# Substitutions in a helical minibinder against a phasin domain-containing protein

The target was the phasin domain-containing protein of Salinarchaeum sp. Harcht-Bsk1.

Target sequence: MTTAFDFQRSMIEQTHQMTHETIEAQKTAVNAMADSVATLEQVADQNVELSHEAVHAYLDAIEQVVPEAEFGDVRELVDDGYESAAEFQDETWTAVHEAVEEGVQNFETAADNYGEMVDSSFDTYLQAHEQVEASAEEFEEIDVSAD

Starting binder: SEFLKELLEMIKDVFKSLYEYWIKEAEFIQKGIDIEQKLIDSGIDDDLIKKALETDIKLRKQVLDSAKDVAEVLENIIKKIEDLQN

Modelled complex:
């Protein structure tokens, strides 16, 4: 009787520990993903800037070979196009960041609430289990009179 | 852009993997409840053991509901990401 209860208690404690370790691993994974998203946005922003600079470098190279080239109007159109592309990219990444950050926070809150429920249920279960164990030992002492 | 669509798919796959975990967690908890209920229905004579099982079932149902809440949060996150893809 006591050994069976001790084994059951040990299994419940192990399950409780594994639940928390699993939640922490999941939180770590989603935060690592969120950090990667932020890094990729910085790369995307740099690529737009480099592309913009590359177009002007290409026009500069043409002007060195064809000095009569007048690219002033073309350069203005290029600048306007890249300004519009940068604005669109910023709006798109803002939506992605908000969705990811809100999603990570909502998941962490829900997972933490689950962990608190498991903690509360574990404590309540152990108290009830000890009470049943104590009562079972008393019944074994008077079991002969139950006939 | 193509790059952004691939990124959103990767983000969605992470949350889908978590969703699958929490669905299975809820299924596991439900199976435990079903087993304890069958033990009660089989006619356990010991009133203390029966009461302990009924108490454990009640607690497991609360934990089950919380696990389903996590799965629902993840489902909503996935839907929001899918909205960005369209």
């Amino acid at each position: 009787m006591t050994t069976a209860f001790d084994f059951q208690r040990s299994m419940i404690e192990q399950t409780h520990q594994m639940t928390h370790e699993t939640i922490e691993a999941q939180k770590t994974a989603v935060n690592a993903m969120a950090d990667s998203v932020a890094t990729l946005e910085q790369v995307a922003d740099q690529n737009v800037e480099l592309s913009h600079e590359a177009v002007h470098a290409y026009l500069d190279a043409i002007e060195q070979v064809v000095p009569e080239a007048e690219f002033g109007d073309v350069r203005e159109l290029v600048d306007d196009g890249y300004e519009s592309a940068a604005e669109f990219q910023d709006e798109t990444w803002t939506a992605v960041h908000e969705a990811v950050e809100e999603g990570v926070q909502n998941f962490e809150t829900a997972a933490d609430n689950y962990g608190e429920m498991v903690d509360s249920s574990f404590d309540t279960y152990l108290q009830a289990h000890e009470q049943v164990e104590a009562s079972a030992e008393e019944f074994e002492e008077i079991d002969v009179s139950a006939d | 852009s193509e790059f952004l669509k691939e990124l959103l798919e990767m983000i969605k796959d992470v949350f889908k993997s978590l969703y699958e975990y929490w669905i299975k967690e809820a299924e596991f908890i439900q199976k435990g409840i079903d087993i304890e209920q069958k033990l009660i229905d089989s006619g356990i004579d010991d009133d203390l053991i029966k009461k302990a099982l009924e108490t454990d079932i009640k607690l497991r149902k609360q934990v089950l509901d919380s696990a389903k809440d996590v799965a629902e949060v993840l489902e909503n996150i996935i839907k929001k990401i899918e909205d960005l893809q369209n």

All structures and binding outcomes here were predicted by computer, and none was measured.

## Trial 1: p.Leu4Ile, p.Ala52Leu and p.Ser66Gly

With p.Leu4Ile, p.Ala52Leu and p.Ser66Gly in the binder, the complex was predicted to be more stable. In the binder's first helix, Ile4 kept leucine's contacts with target Thr92 and Trp93. In the second, Ala52 had only grazed target Val132, whereas Leu52 reached target Phe5 and Tyr125, and Gly66 largely gave up serine's contacts with target Tyr114 and Met117. The added hydrophobic packing at 52 was a plausible cause, though it was not isolated. This design became the parent, the running best on which further trials were built.

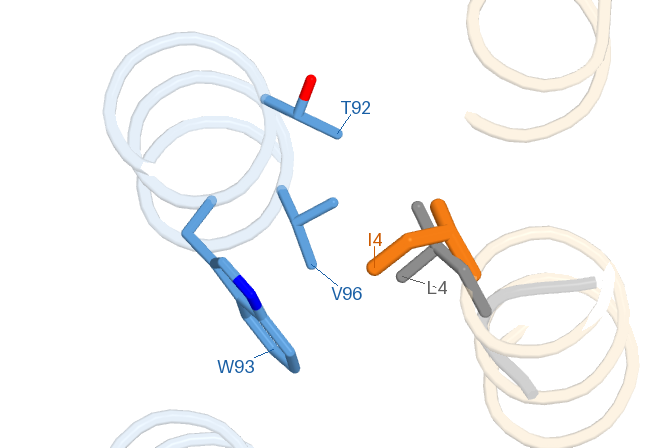
The p.Leu4Ile site beside target Thr92, Trp93 and Val96, with the old side chain gray, the new one orange and target residues blue. These views use one predicted model apiece and draw its polar contacts as dashes; some don't hold up in repeat predictions, and the text doesn't count them.

## Trial 2: p.Leu18Gly, p.Ile29Tyr and p.Leu52Phe

As for p.Leu18Gly, p.Ile29Tyr and p.Leu52Phe, predicted binding suffered, and the parent was kept. Binder Leu18 had rested against target Gln26 and Phe107, contacts that glycine lost. Binder Phe52 traded target Phe5 and Tyr125 for Gln8, while binder Tyr29 remained peripheral. Either loss of aromatic partners could have mattered, as could glycine's tendency to loosen a helix.

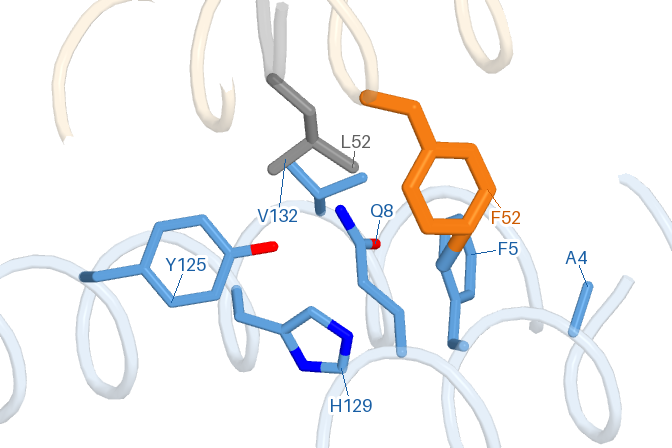
The p.Leu52Phe site with target Phe5, Gln8, Tyr125, His129 and Val132.

## Trial 3: p.Gly66Trp and p.Ala67Phe

In the computational screen, p.Gly66Trp with p.Ala67Phe was predicted to weaken binding greatly. In the parent, Gly66 and Ala67 lay by target Tyr114. The variant could not be placed reliably on the target, so its contacts were unknown, but aromatic rings here probably left too little room for the helices to meet.

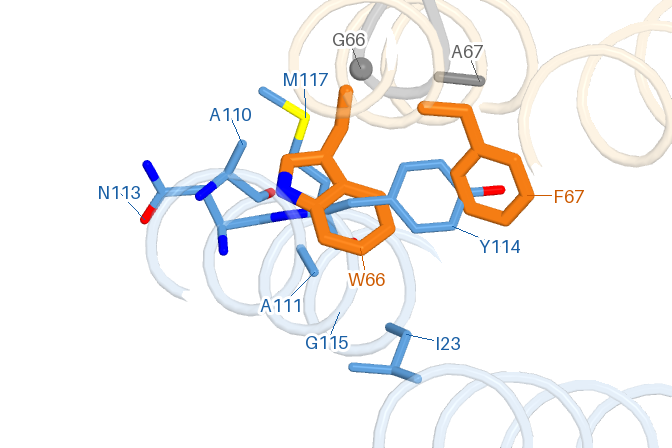
The p.Gly66Trp and p.Ala67Phe variant laid onto the parent's pose, near target Ala110, Tyr114 and Met117.

## Trial 4: p.Tyr21Trp, p.Leu48Asp and p.Leu74Ser

For p.Tyr21Trp, p.Leu48Asp and p.Leu74Ser, binding was expected to hold, and none was carried forward. Binder Trp21 still met target Thr22, and binder Asp48 still met target Val132. Binder Ser74 only brushed target Phe107, against which leucine had packed, while binder Phe15 shifted from target Gly103 to Val30. The leucine's contact thus appeared dispensable.

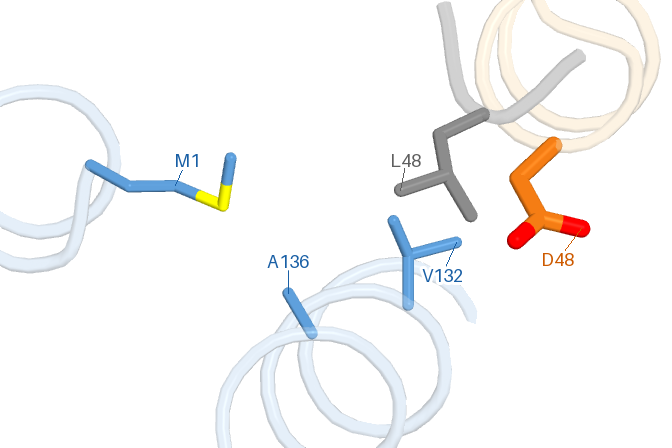
The p.Leu48Asp site with target Met1, Val132 and Ala136.

## Trial 5: p.Ile11Ala and p.Leu59Asp

With p.Ile11Ala and p.Leu59Asp made, modelled binding was comparable, and the parent stayed. Binder Ala11 retained target Met33 but lost Val37 and Val100. Binder Leu59 had covered target Ser121, Thr124 and Tyr125, whereas aspartate only skimmed the serine and threonine. The contacts did not explain why these losses cost so little.

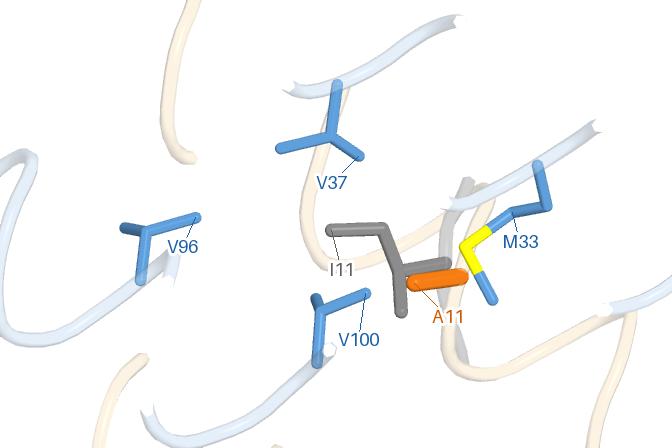
The p.Ile11Ala site with target Met33, Val37, Val96 and Val100.

## Trial 6: p.Leu48Asp and p.Val70Leu

If p.Leu48Asp and p.Val70Leu were made, the prediction ran, binding would be essentially untouched. Binder Asp48 again stayed on target Val132. Binder Leu70 added target Ala111 and Tyr114 to valine's partners, Phe107 and Ala110, but binder Glu25 lost its hydrogen bond to target Tyr114. Gain and loss may have cancelled, and the parent was retained.

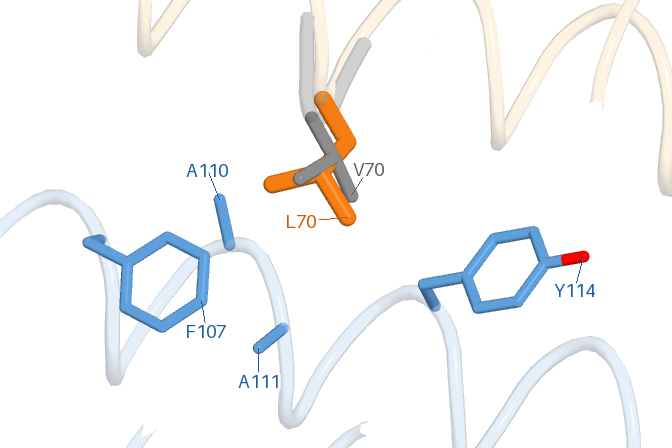
The p.Val70Leu site with target Phe107, Ala110, Ala111 and Tyr114.

## Trial 7: p.Leu8Phe, p.Ile29Leu and p.Ala67Asn

Once the binder acquired p.Leu8Phe, p.Ile29Leu and p.Ala67Asn, the complex was predicted to be far less stable. No dependable binding arrangement emerged. In the parent, Leu8 had leaned on target Val96 and Ala67 on target Tyr114, which binder Ile29 scarcely reached. Crowding at 67 would fit trial 3, although the larger ring at 8 could also have been responsible.

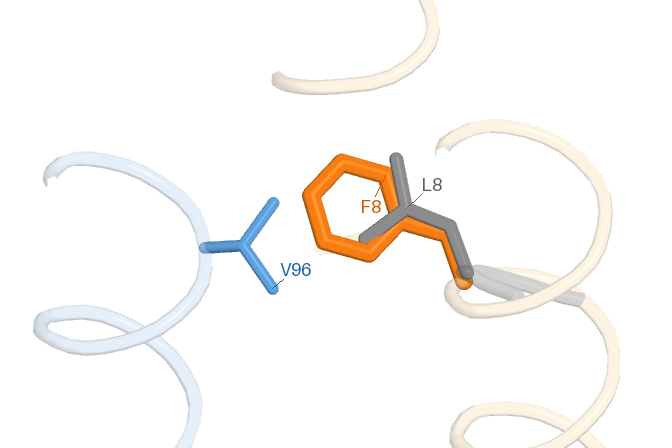
The p.Leu8Phe site beside target Val96, with the variant laid onto the parent's pose.

## Trial 8: p.Ile29Leu and p.Leu74Ser

In the case of p.Ile29Leu and p.Leu74Ser, computed binding was about the same, and neither was kept. Binder Leu29 remained at the fringe of target Tyr114, and binder Ser74 again gave up most of the contact with target Phe107. This made leucine at 29 an unlikely culprit in trial 7.

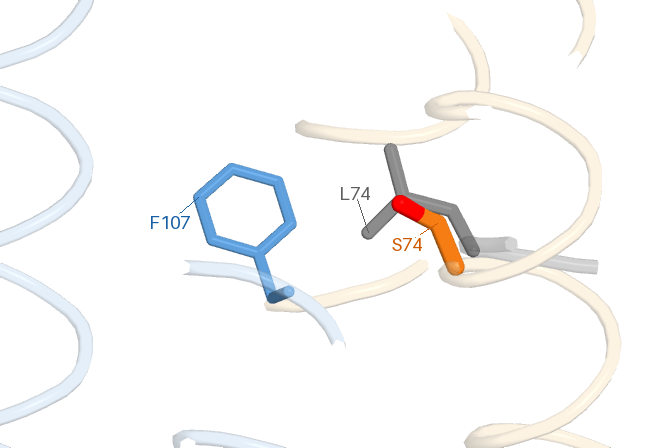
The p.Leu74Ser site beside target Phe107.

## Trial 9: p.Ile4Val and p.Leu18Ile

In the screen, p.Ile4Val with p.Leu18Ile was predicted to leave binding roughly unchanged, so the parent stood. Binder Val4 kept target Thr92 but no longer reached Trp93. Binder Ile18 preserved the packing against target Gln26 and Phe107 that glycine had lost, suggesting that hydrophobic bulk mattered more there than exact branching.

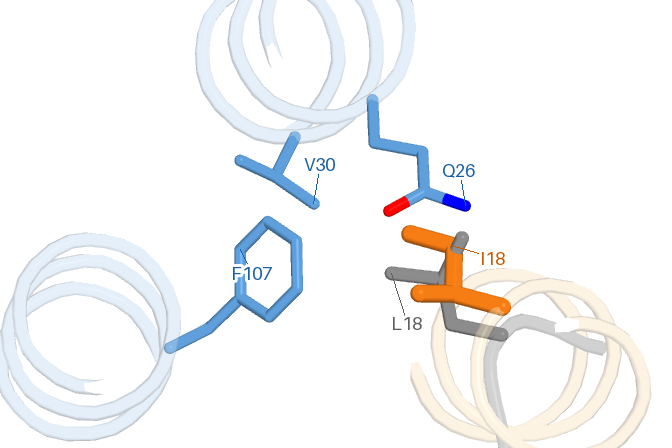
The p.Leu18Ile site with target Gln26, Val30 and Phe107.

## Trial 10: p.Lys51Glu and p.Leu52Glu

For p.Lys51Glu and p.Leu52Glu, binding was expected to stay level, and the parent remained. Neither lysine nor glutamate at binder position 51 engaged the target consistently. Binder Glu52 lost target Phe5 but lay against target Tyr125 and His129 and hydrogen-bonded to both. These polar interactions may have replaced what leucine had supplied.

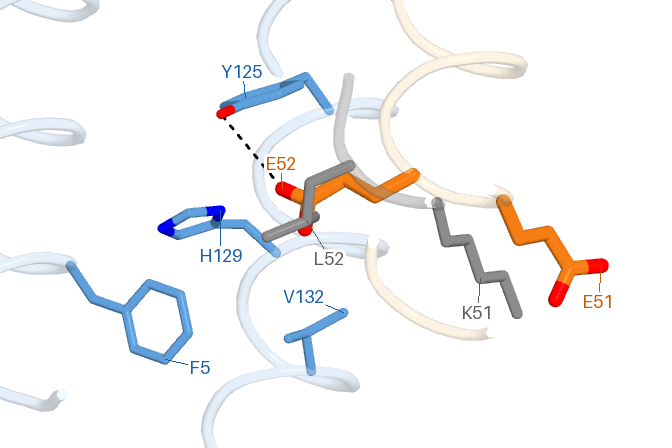
The p.Leu52Glu and p.Lys51Glu sites with target Phe5, Tyr125, His129 and Val132.

## Trial 11: p.Ile11Phe and p.Phe15Asp

When p.Ile11Phe and p.Phe15Asp were made, predicted binding was much poorer. Binder Phe15 had sat against target Met33 and Gly103, whereas aspartate found no lasting partner. Binder Phe11 kept target Met33 and Val100 but lost Val37. Farther away, binder Leu18 and Leu84 parted from target Phe107 and Ala95, respectively. Replacing a ring with a charge on this nonpolar surface was a likely cause, though extra bulk at 11 could have contributed.

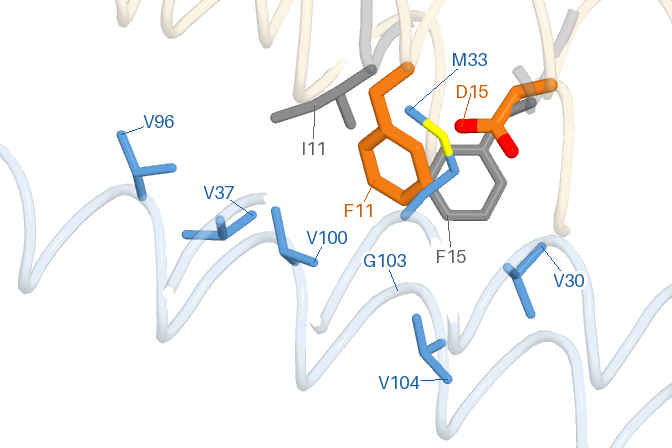
The p.Ile11Phe and p.Phe15Asp sites with target Val30, Met33, Val37, Val100 and Gly103.

## Trial 12: p.Trp22Lys, p.Ile29Met and p.Leu52Glu

Were p.Trp22Lys, p.Ile29Met and p.Leu52Glu made, binding would by prediction be severely compromised. The variant's position on the target was uncertain. Binder Trp22 had nestled among target Ile23, Gln26 and Tyr114, with a hydrogen bond to Gln26. Since binder Glu52 had been tolerated in trial 10 and position 29 was peripheral, losing the broad indole ring was the likeliest explanation.

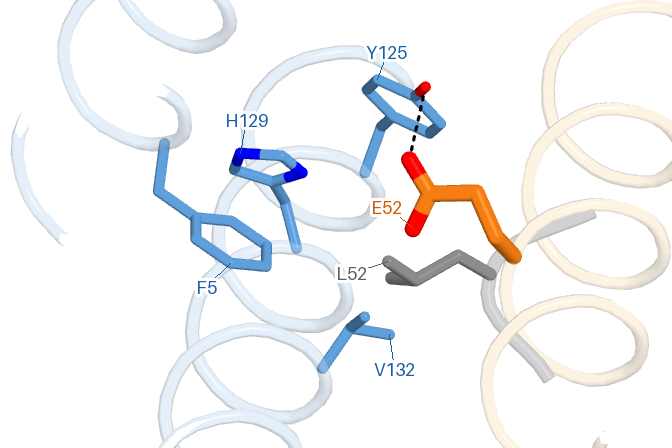
The p.Leu52Glu site with target Phe5, Tyr125, His129 and Val132.

## Trial 13: p.Leu8Val and p.Ile77Leu

With the binder carrying p.Leu8Val and p.Ile77Leu, the modelled complex was less stable. Binder Val8 hardly reached target Val96, leucine's packing partner, while binder Leu77 met target Gly103 as isoleucine had. The shortened reach at 8 was the more visible change, but an effect of shape at 77 could not be excluded.

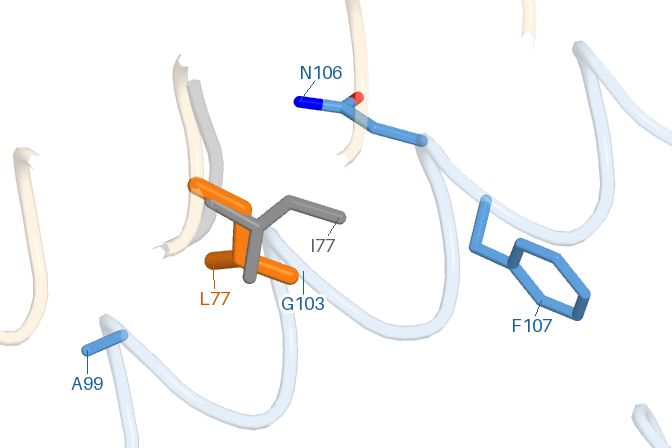
The p.Ile77Leu site with target Ala99, Gly103, Asn106 and Phe107.

## Trial 14: p.Gly66Leu, p.Leu74Glu and p.Lys80Glu

As to p.Gly66Leu, p.Leu74Glu and p.Lys80Glu, predicted binding suffered badly. Binder Lys80 had formed a salt bridge with target Glu102, and the substitution put like charges together. Binder Glu74 brought a carboxylate against target Phe107, and binder Leu66 pressed on target Tyr114 and Met117, which glycine had only grazed. Repulsion, charge burial and crowding were all plausible and could not be separated.

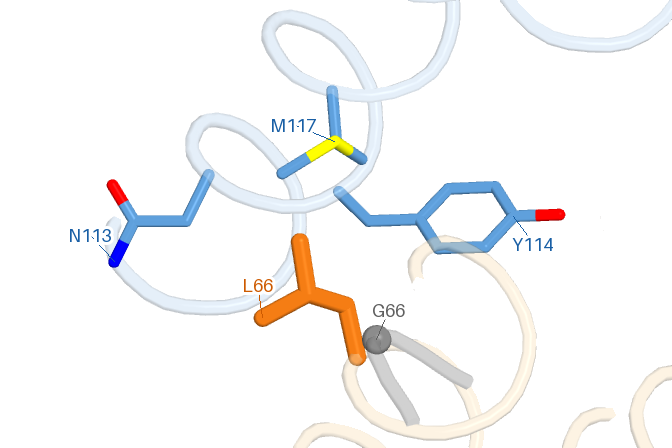
The p.Gly66Leu site with target Asn113, Tyr114 and Met117.

## Trial 15: p.Phe3Ile, p.Glu20Asp and p.Leu59Pro

In the screen, p.Phe3Ile, p.Glu20Asp and p.Leu59Pro were predicted to leave binding much as it was, and none was adopted. Binder Ile3 lost phenylalanine's contacts with target Leu40 and Trp93, although binder Leu7 picked up Leu40. Binder position 20 stayed out of contact, and Pro59 retained only target Ser121. Proline usually disturbs a helix, and the contacts gave no clear reason for this tolerance.

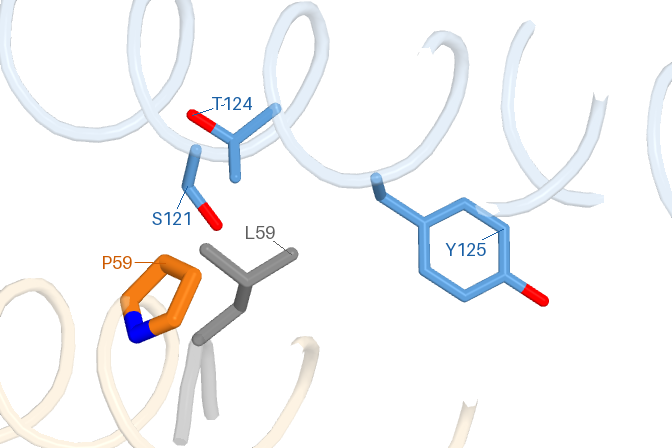
The p.Leu59Pro site with target Ser121, Thr124 and Tyr125.

## Trial 16: p.Leu7Ala and p.Lys51Phe

For p.Leu7Ala and p.Lys51Phe, binding was expected to rise, and this variant became the parent. Binder Phe51 settled against target Val132, where lysine had made no persistent contact. Binder Ala7 kept target Trp93 but released Val37, and nearby binder Phe3 moved from target Leu40 to Val43, Ala44 and Asn47. The gain could have come from the new hydrophobic contact, from room for Phe3 to repack, or from both.

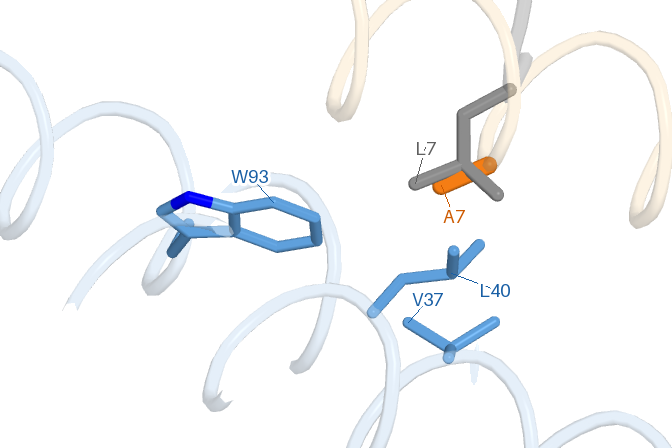
The p.Leu7Ala site with target Val37, Leu40 and Trp93.

## Trial 17: p.Leu59Asp and p.Val63Leu

With p.Leu59Asp and p.Val63Leu made, computed binding was comparable to that of the new parent, which was kept. Binder Leu63 added target Met117 and Ser121 to valine's partners, Tyr114 and Val118. However, binder Asp59 lost target Tyr125, and binder Ala67 lost target Tyr114, so packing seemed merely to have been redistributed.

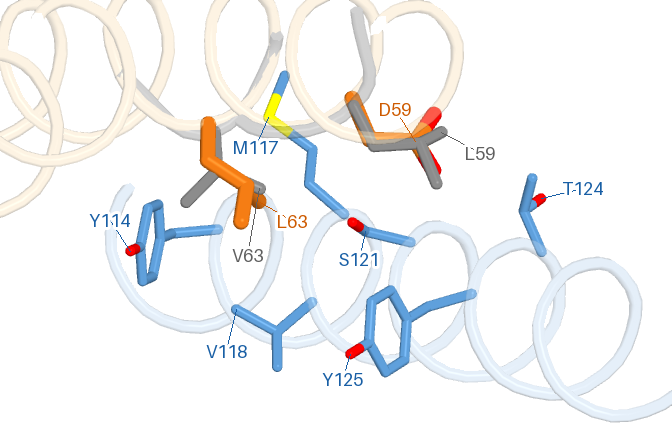
The p.Val63Leu and p.Leu59Asp sites with target Tyr114, Met117, Val118, Ser121, Thr124 and Tyr125.

## Trial 18: p.Glu6Ala and p.Leu48Asp

If p.Glu6Ala and p.Leu48Asp were made, binding would be expected to change little, and neither was retained. Binder Ala6 kept only a trace of glutamate's contact with target Leu40, and binder Asp48 again replaced leucine against target Val132. Neither original side chain appeared essential.

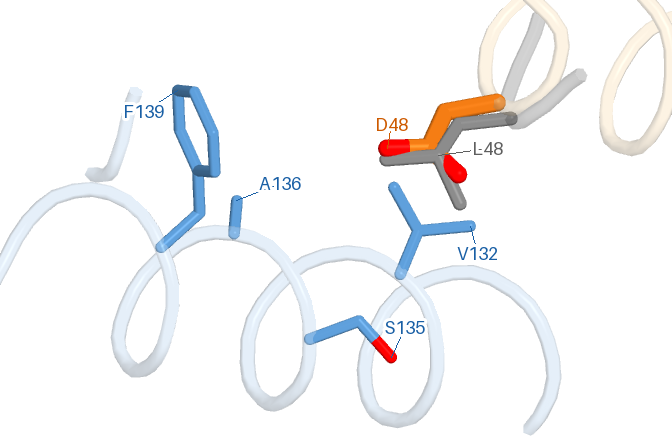
The p.Leu48Asp site with target Val132, Ser135, Ala136 and Phe139.

## The final design and what the target favored

The best design came from trial 16 and carried p.Leu4Ile, p.Leu7Ala, p.Lys51Phe, p.Ala52Leu and p.Ser66Gly. It was predicted to bind far better than the starting binder, with a confidently modelled interface.

Final binder: SEFIKEALEMIKDVFKSLYEYWIKEAEFIQKGIDIEQKLIDSGIDDDLIKFLLETDIKLRKQVLDGAKDVAEVLENIIKKIEDLQN

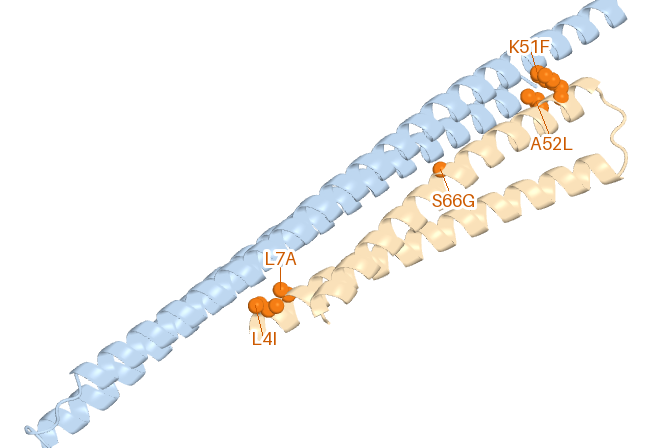
The whole final complex, with the target pale blue, the binder pale orange and side chains that differ from the start as orange spheres.

The predictions favored a long, mostly hydrophobic face spread over both binder helices, although each position's role was inferred from substitutions made in groups. On the binder's first helix, the interface appeared to rest on Leu8 against target Val96, Phe15 against target Met33 and Gly103, leucine or isoleucine at 18 against target Gln26 and Phe107, and Trp22 hydrogen-bonded to target Gln26. Alanine at binder position 7 and phenylalanine at 51, facing target Val132, were favored together.

On the binder's second helix, the predictions favored small residues at 66 and 67 opposite target Tyr114, leucine or a hydrogen-bonding glutamate at 52 by target Tyr125, and lysine at 80 facing target Glu102. Binder positions 48 and 59 were permissive, and enlarging 63 or 70 brought no evident gain. The predictions argued against bulk at 66 or 67, charge at 15 or 22, glycine at 18 and, less certainly, resizing Leu8 or placing acidic side chains at 74 and 80.